A leucine on a helix, surrounded by other hydrophobic side chains and a rim of charged ones, marks the middle of this site on the putative uridine kinase C227.14 from Schizosaccharomyces pombe. The binder is a nanobody of 117 residues.

Target sequence: MALQVDAPDVSSYDELYNRAVELLKHQQRVLIGLAGGPGSGKSTLCAILAKAWNERFGSEIVKIIPMDGFHYSLEELDRFDNPEKARALRGAEWTFDADLFYSLVRLMKKITDRELYAPSFDHAIGDPVVDDICVEPKNRILIFEGNYLLLNKPPWSDACKLYDIKAYLPVEHSVARARVAHRHLVSGLCATEEEAIERTDRNDMINLTFVEKNMVTPDIVLQQLRLKTVKTSSL

Starting nanobody: QWQLVESGGGLVQAGGSLRLSCTASGFTFSRYYMGWYRQTAGNEREWVAFITWGGKTTYADSVKGRFTISRDNAKNTVYLQMNSLKPEDTAVYYCAAVPYEGEYDYWGQGTPVTVSS

Numbering runs sequentially along each chain and follows no antibody scheme. All structures and binding effects here are predicted by computation, and none is measured.

At the start, binder Y33 and P99 rest against that leucine, target L107. Binder W53 covers target L100 and L104, while binder W47 and F50 lie along target R114. Binder R31 forms a salt bridge with target D97, and the binder's CDR2 loop hydrogen-bonds to target D131. Each mutant is made from the running best and compared with it.

## Mutant 1

Q: What follows from V to I at position 98 and E to D at position 103, both in CDR3?

A: Predicted binding is essentially unchanged, so the starting design stays. Binder V98 only grazes target S103 and L107, whereas the larger I98 settles against that leucine. The shorter binder D103 gives up a faint contact with target R106. Elsewhere, binder R31 gains packing while binder Y33, F50 and W53 lose some, so the effects may cancel.

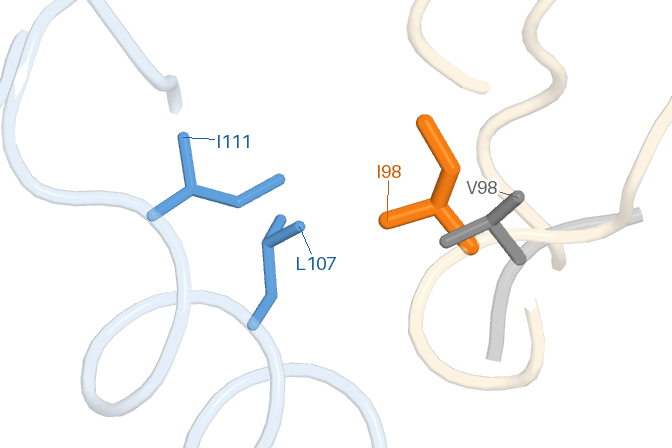
V to I at position 98 beside target L107 and I111, with the old side chain gray, the new one orange and target residues blue. Each close-up shows one of several predicted models, with close polar atoms joined by dashes; only those that persist from model to model count as bonds in the text.

## Mutant 2

Q: How does E to P at position 101 fare together with E to D at position 103?

A: This mutant is predicted to bind better and becomes the running best. Both old CDR3 glutamates only brush target R106. Binder P101 has no lasting contact, binder D103 skims target Y102, and binder P99 gains packing against target S103. Proline may restrain the loop in a useful shape, but the two mutations are not separated here.

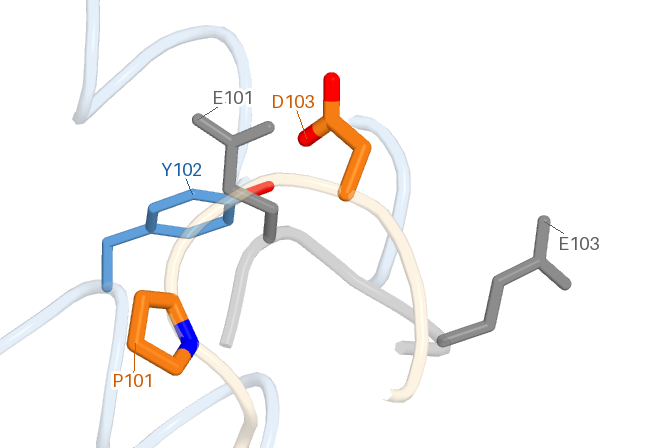
E to P at position 101 and E to D at position 103 near target Y102, with the old binder overlaid on the new pose.

## Mutant 3

Q: What about S to R at position 30, in CDR1, with P to E at position 101?

A: Predicted binding stays about level, and neither mutation is kept. Neither old residue holds on to the target. Binder R30 now forms a salt bridge with target E76, and binder E101 lies against target K110 and I111. Binder P99 and Y100 trade old contacts for new ones, which may offset those additions.

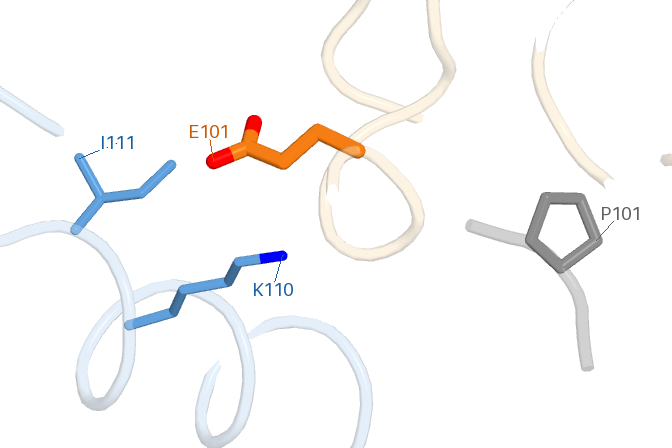
P to E at position 101 by target K110 and I111, with the old binder overlaid on the new pose.

## Mutant 4

Q: What is the effect of T to I at position 58, in CDR2, with V to I at position 98?

A: Predicted binding is improved, and both mutations carry forward. Binder T58 hardly reaches target E115, but I58 rests against target E115 and Y117. Binder I98 turns a glancing contact with target L107 into real packing. Larger hydrophobic side chains plausibly fill these spaces better. Mutant 1 includes I98 without a gain, which hints at position 58, though the backgrounds differ.

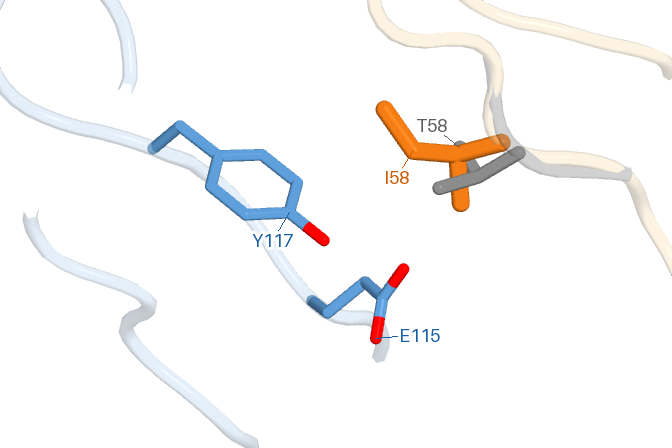
T to I at position 58 with target E115 and Y117.

## Mutant 5

Q: What does A to K at position 97, at the base of CDR3, do?

A: The mutant is predicted to bind far worse and is discarded. Neither side chain keeps contact with the target, and the only loss is between binder I58 and target E115. That hardly explains so large a drop. A long, charged residue may disturb the nanobody's own packing beneath the loop.

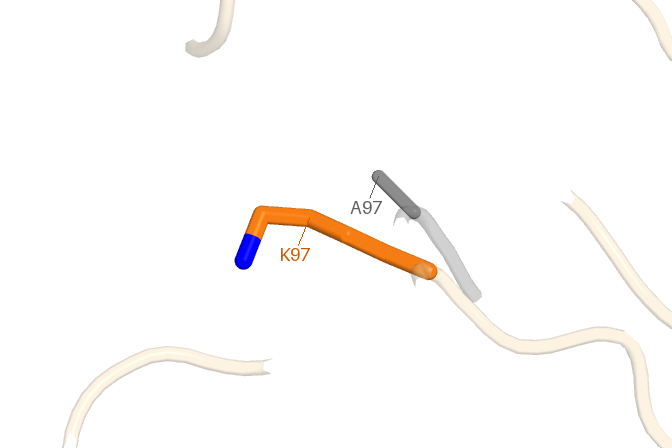
A to K at position 97, with no target residue near enough to draw.

## Mutant 6

Q: How does the design respond to Y to E at position 100, in CDR3?

A: It is predicted to bind better, and E100 joins the running best. Binder Y100 makes a backbone hydrogen bond to target R106. Glutamate keeps that bond and adds a salt bridge with target K110. An acid suits this basic stretch of helix, apparently enough to outweigh a lost hydrogen bond between binder G54 and target D131.

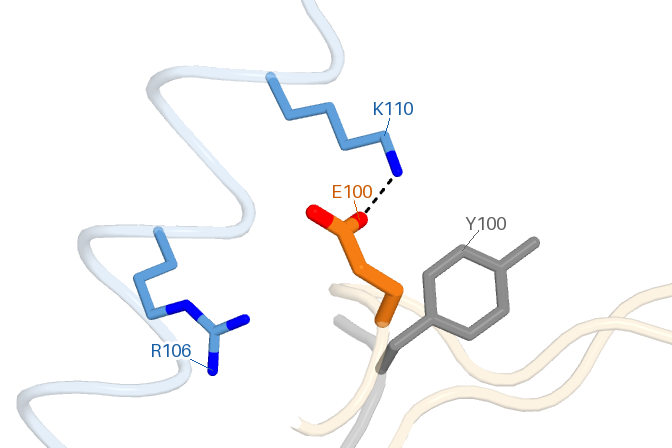
Y to E at position 100 with target R106 and K110.

## Mutant 7

Q: What happens with E to Y at position 100 and Y to F at position 104, also in CDR3?

A: Predicted binding is reduced, so the running best stands. Unlike the tyrosine it replaces, binder F104 leans on target K110 and I111, and other contacts appear elsewhere. Binder Y100, however, cannot form the salt bridge with target K110. The added packing seems not to make up for the missing charge pair.

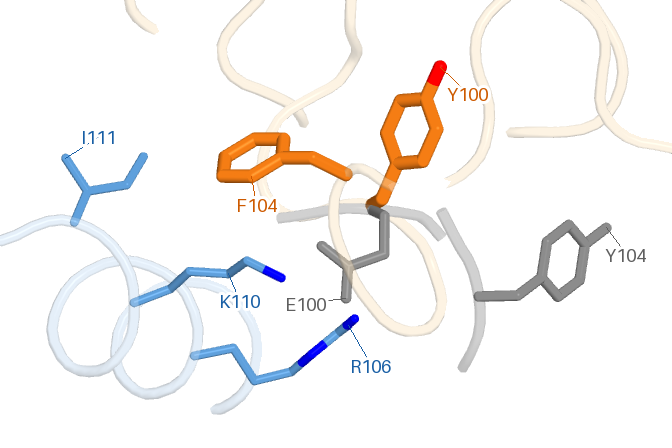
E to Y at position 100 and Y to F at position 104 with target R106, K110 and I111.

## Mutant 8

Q: What if E to Y at position 100 comes with Y to S at position 104?

A: This pair is predicted to bind worse and is dropped. Binder position 104 makes no stable contact before or after. Binder Y100 retains the backbone bond to target R106, but the bridge to target K110 is gone. That loss, shared with mutant 7, is the likeliest cause.

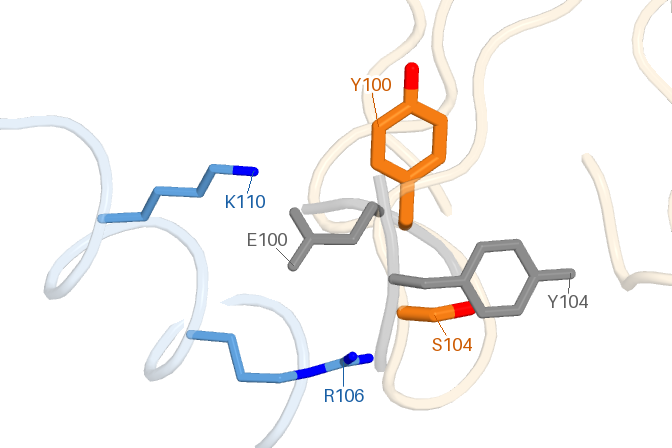
E to Y at position 100 and Y to S at position 104 with target R106 and K110.

## Mutant 9

Q: What comes of S to R at position 30, W to L at position 53 and D to Y at position 103, one in each CDR?

A: Predicted binding hardly moves, and none is retained. Binder R30 gains a salt bridge with target E76, while the smaller binder L53 holds target L104 but lets go of target L100. Binder Y103 just reaches target Y102 and D158. Gains in CDR1 may balance thinner packing in CDR2, where binder I58 also loses target Y117.

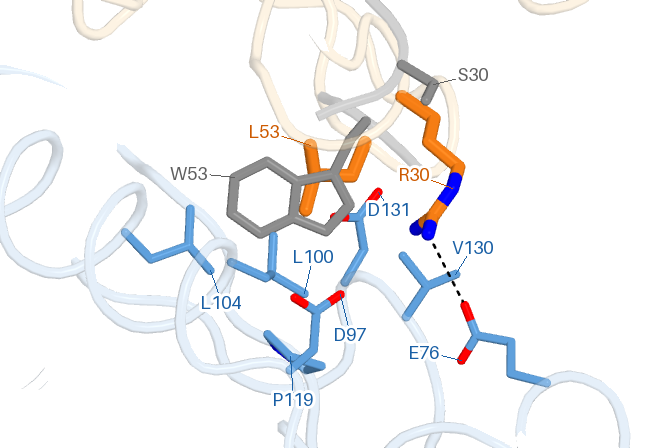
W to L at position 53 and S to R at position 30, with target residues including E76, D97, L100 and L104.

## Mutant 10

Q: What does S to R at position 30 do alone?

A: It leaves predicted binding about unchanged and is not kept. Where serine has no lasting contact, binder R30 merely grazes target E76. Backbone hydrogen bonds appear from binder R31 to target S103 and from binder G54 to target D131, but seem to add little.

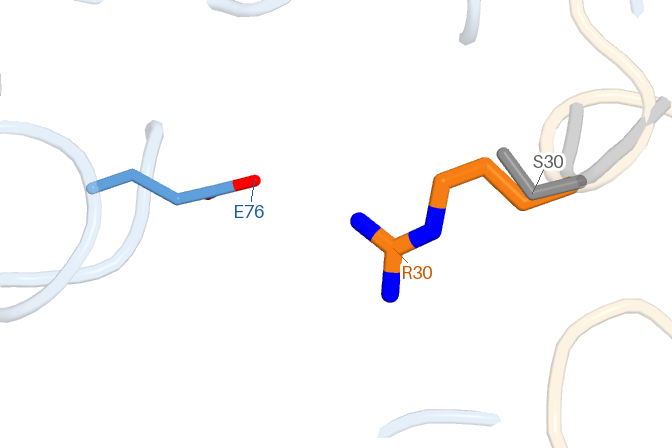
S to R at position 30 with target E76.

## Mutant 11

Q: How does S to R at position 30 fare with W to F at position 53?

A: Predicted binding is improved, and both enter the running best. Binder F53 covers target L100 and L104 as tryptophan does, with less bulk. Binder R30 now forms a salt bridge with target D97, and binder R31 gains contacts with target D99 and S103. Only F53 distinguishes this from mutant 10, so the smaller ring appears to matter, perhaps by letting the arginines settle against the acidic patch. Its effect without R30 is untested.

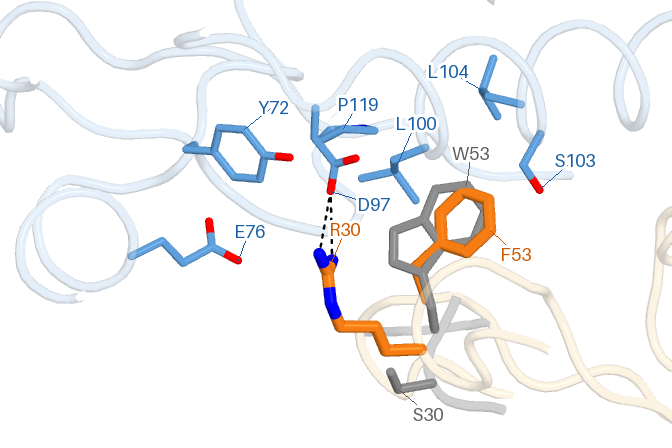
W to F at position 53 and S to R at position 30, with target residues including D97, L100, S103 and L104.

## Mutant 12

Q: What follows from F to W at position 53 with A to T at position 97?

A: Predicted binding is sharply reduced, and both are rejected. Binder W53 keeps target L100 but exchanges target L104 for P119. The salt bridges from binder R30 and R31 to target D97 and D99, respectively, disappear. Binder T97, like alanine, stays off the target. Either mutation could contribute, although mutant 5 also suggests that position 97 has little room.

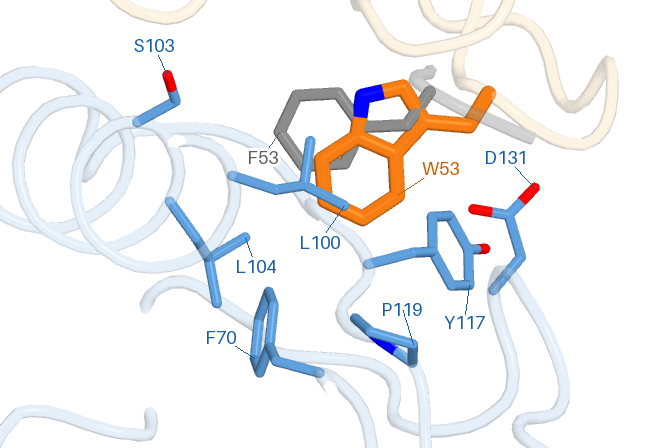
F to W at position 53, with target residues including L100, L104 and P119.

## Mutant 13

Q: What about Y to W at position 104 and Y to H at position 106, toward the end of CDR3?

A: The mutant is predicted to bind about as well as the running best, which stays. Neither binder position engages the target steadily before or after, and other contacts hold. That probably explains why these ring swaps are tolerated.

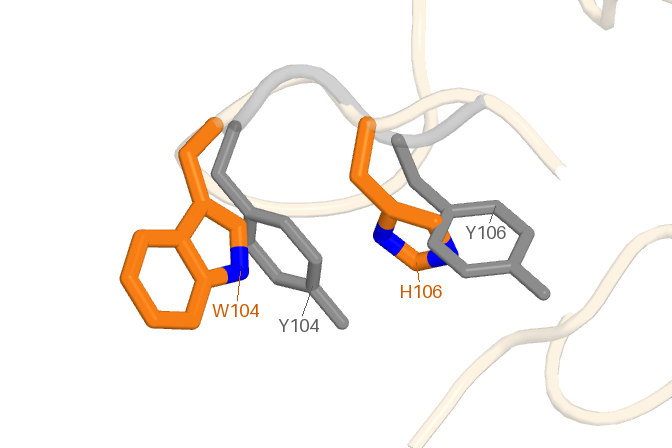
Y to W at position 104 and Y to H at position 106, with no target residue near enough to draw.

## Mutant 14

Q: What is the effect of G to K at position 55, in CDR2?

A: There is no clear change in predicted binding, and glycine stays. Both residues only skim target D131, so the added positive charge yields no salt bridge. A backbone hydrogen bond to that aspartate passes from binder K56 to binder G54, seemingly an even trade.

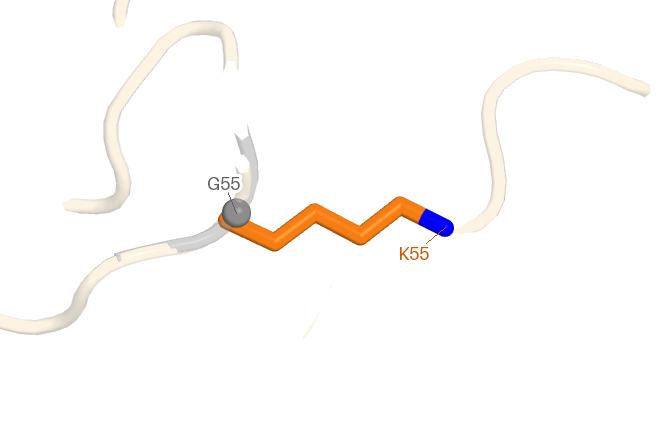
G to K at position 55, with no target residue within drawing range.

## Mutant 15

Q: How does the design respond to P to Y at position 101 with Y to H at position 106?

A: It is predicted to bind worse, so neither is adopted. Neither position has a stable target contact in either form. Binder Y32 gains contact with target R106, but binder P99 loses target S103 and binder I58 loses target E115. Tyrosine in place of proline may reshape the loop, since H106 is tolerated in mutant 13. Still, mutant 3 suggests that proline is not indispensable.

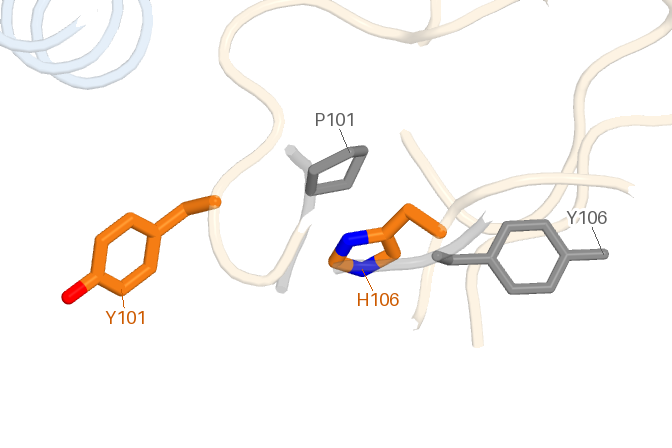
P to Y at position 101 and Y to H at position 106, with the old binder overlaid on the new pose and no target residue near enough to draw.

## Mutant 16

Q: What happens with F to Y at position 50, in CDR2, and Y to H at position 106?

A: Predicted binding is reduced, leaving the running best in place. Binder Y50 keeps the packing against target I111, R114 and L116 and adds a hydrogen bond to that arginine. Binder H106 stays off the target, while binder D105 gains a salt bridge with target K110. These contacts do not explain the decline. Burying a hydroxyl beside hydrophobic residues may cost more than its bond returns.

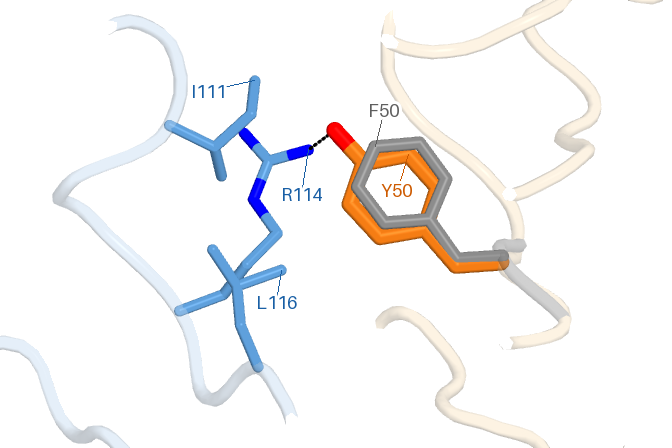
F to Y at position 50 with target I111, R114 and L116.

## What the predictions favor

The overall best is mutant 11, which is predicted to bind far better than the start, with a confidently modelled interface. Its new residues are R30, F53, I58, I98, E100, P101 and D103.

Final sequence: QWQLVESGGGLVQAGGSLRLSCTASGFTFRRYYMGWYRQTAGNEREWVAFITFGGKTIYADSVKGRFTISRDNAKNTVYLQMNSLKPEDTAVYYCAAIPEPGDYDYWGQGTPVTVSS

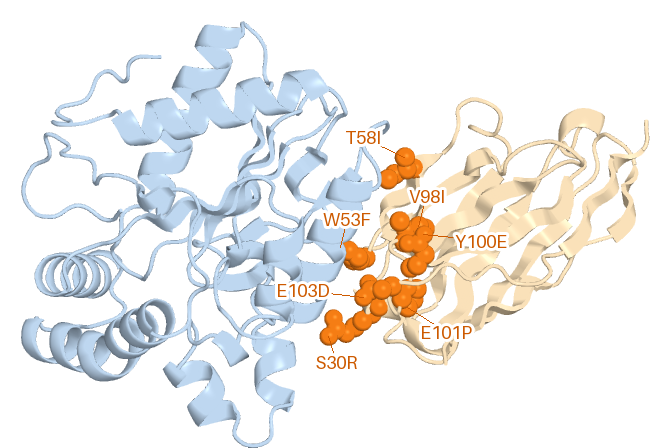
The whole final complex, with the target pale blue, the binder pale orange and side chains that differ from the start as orange spheres.

The predictions favor a hydrophobic center on the binder. Its Y33, I98 and P99 surround target L107, its F50 covers target I111, R114 and L116, and its I58 meets target E115 and Y117. Against target L100 and L104, phenylalanine is the preferred ring at binder position 53, at least alongside binder R30.

Around that center, they favor matching charges: binder R30 and R31 toward the acidic patch of target D97 and D99, and binder E100 toward target K110. Binder T52 and K56 supply hydrogen bonds to target D131, and binder W47 supports target R114.

The predictions argue most strongly against enlarging binder A97, a feature of both large losses. They also disfavor giving up the acid at binder position 100 and, less certainly, placing tyrosine at binder position 50 or 101. Extra contacts alone do not ensure better predicted binding.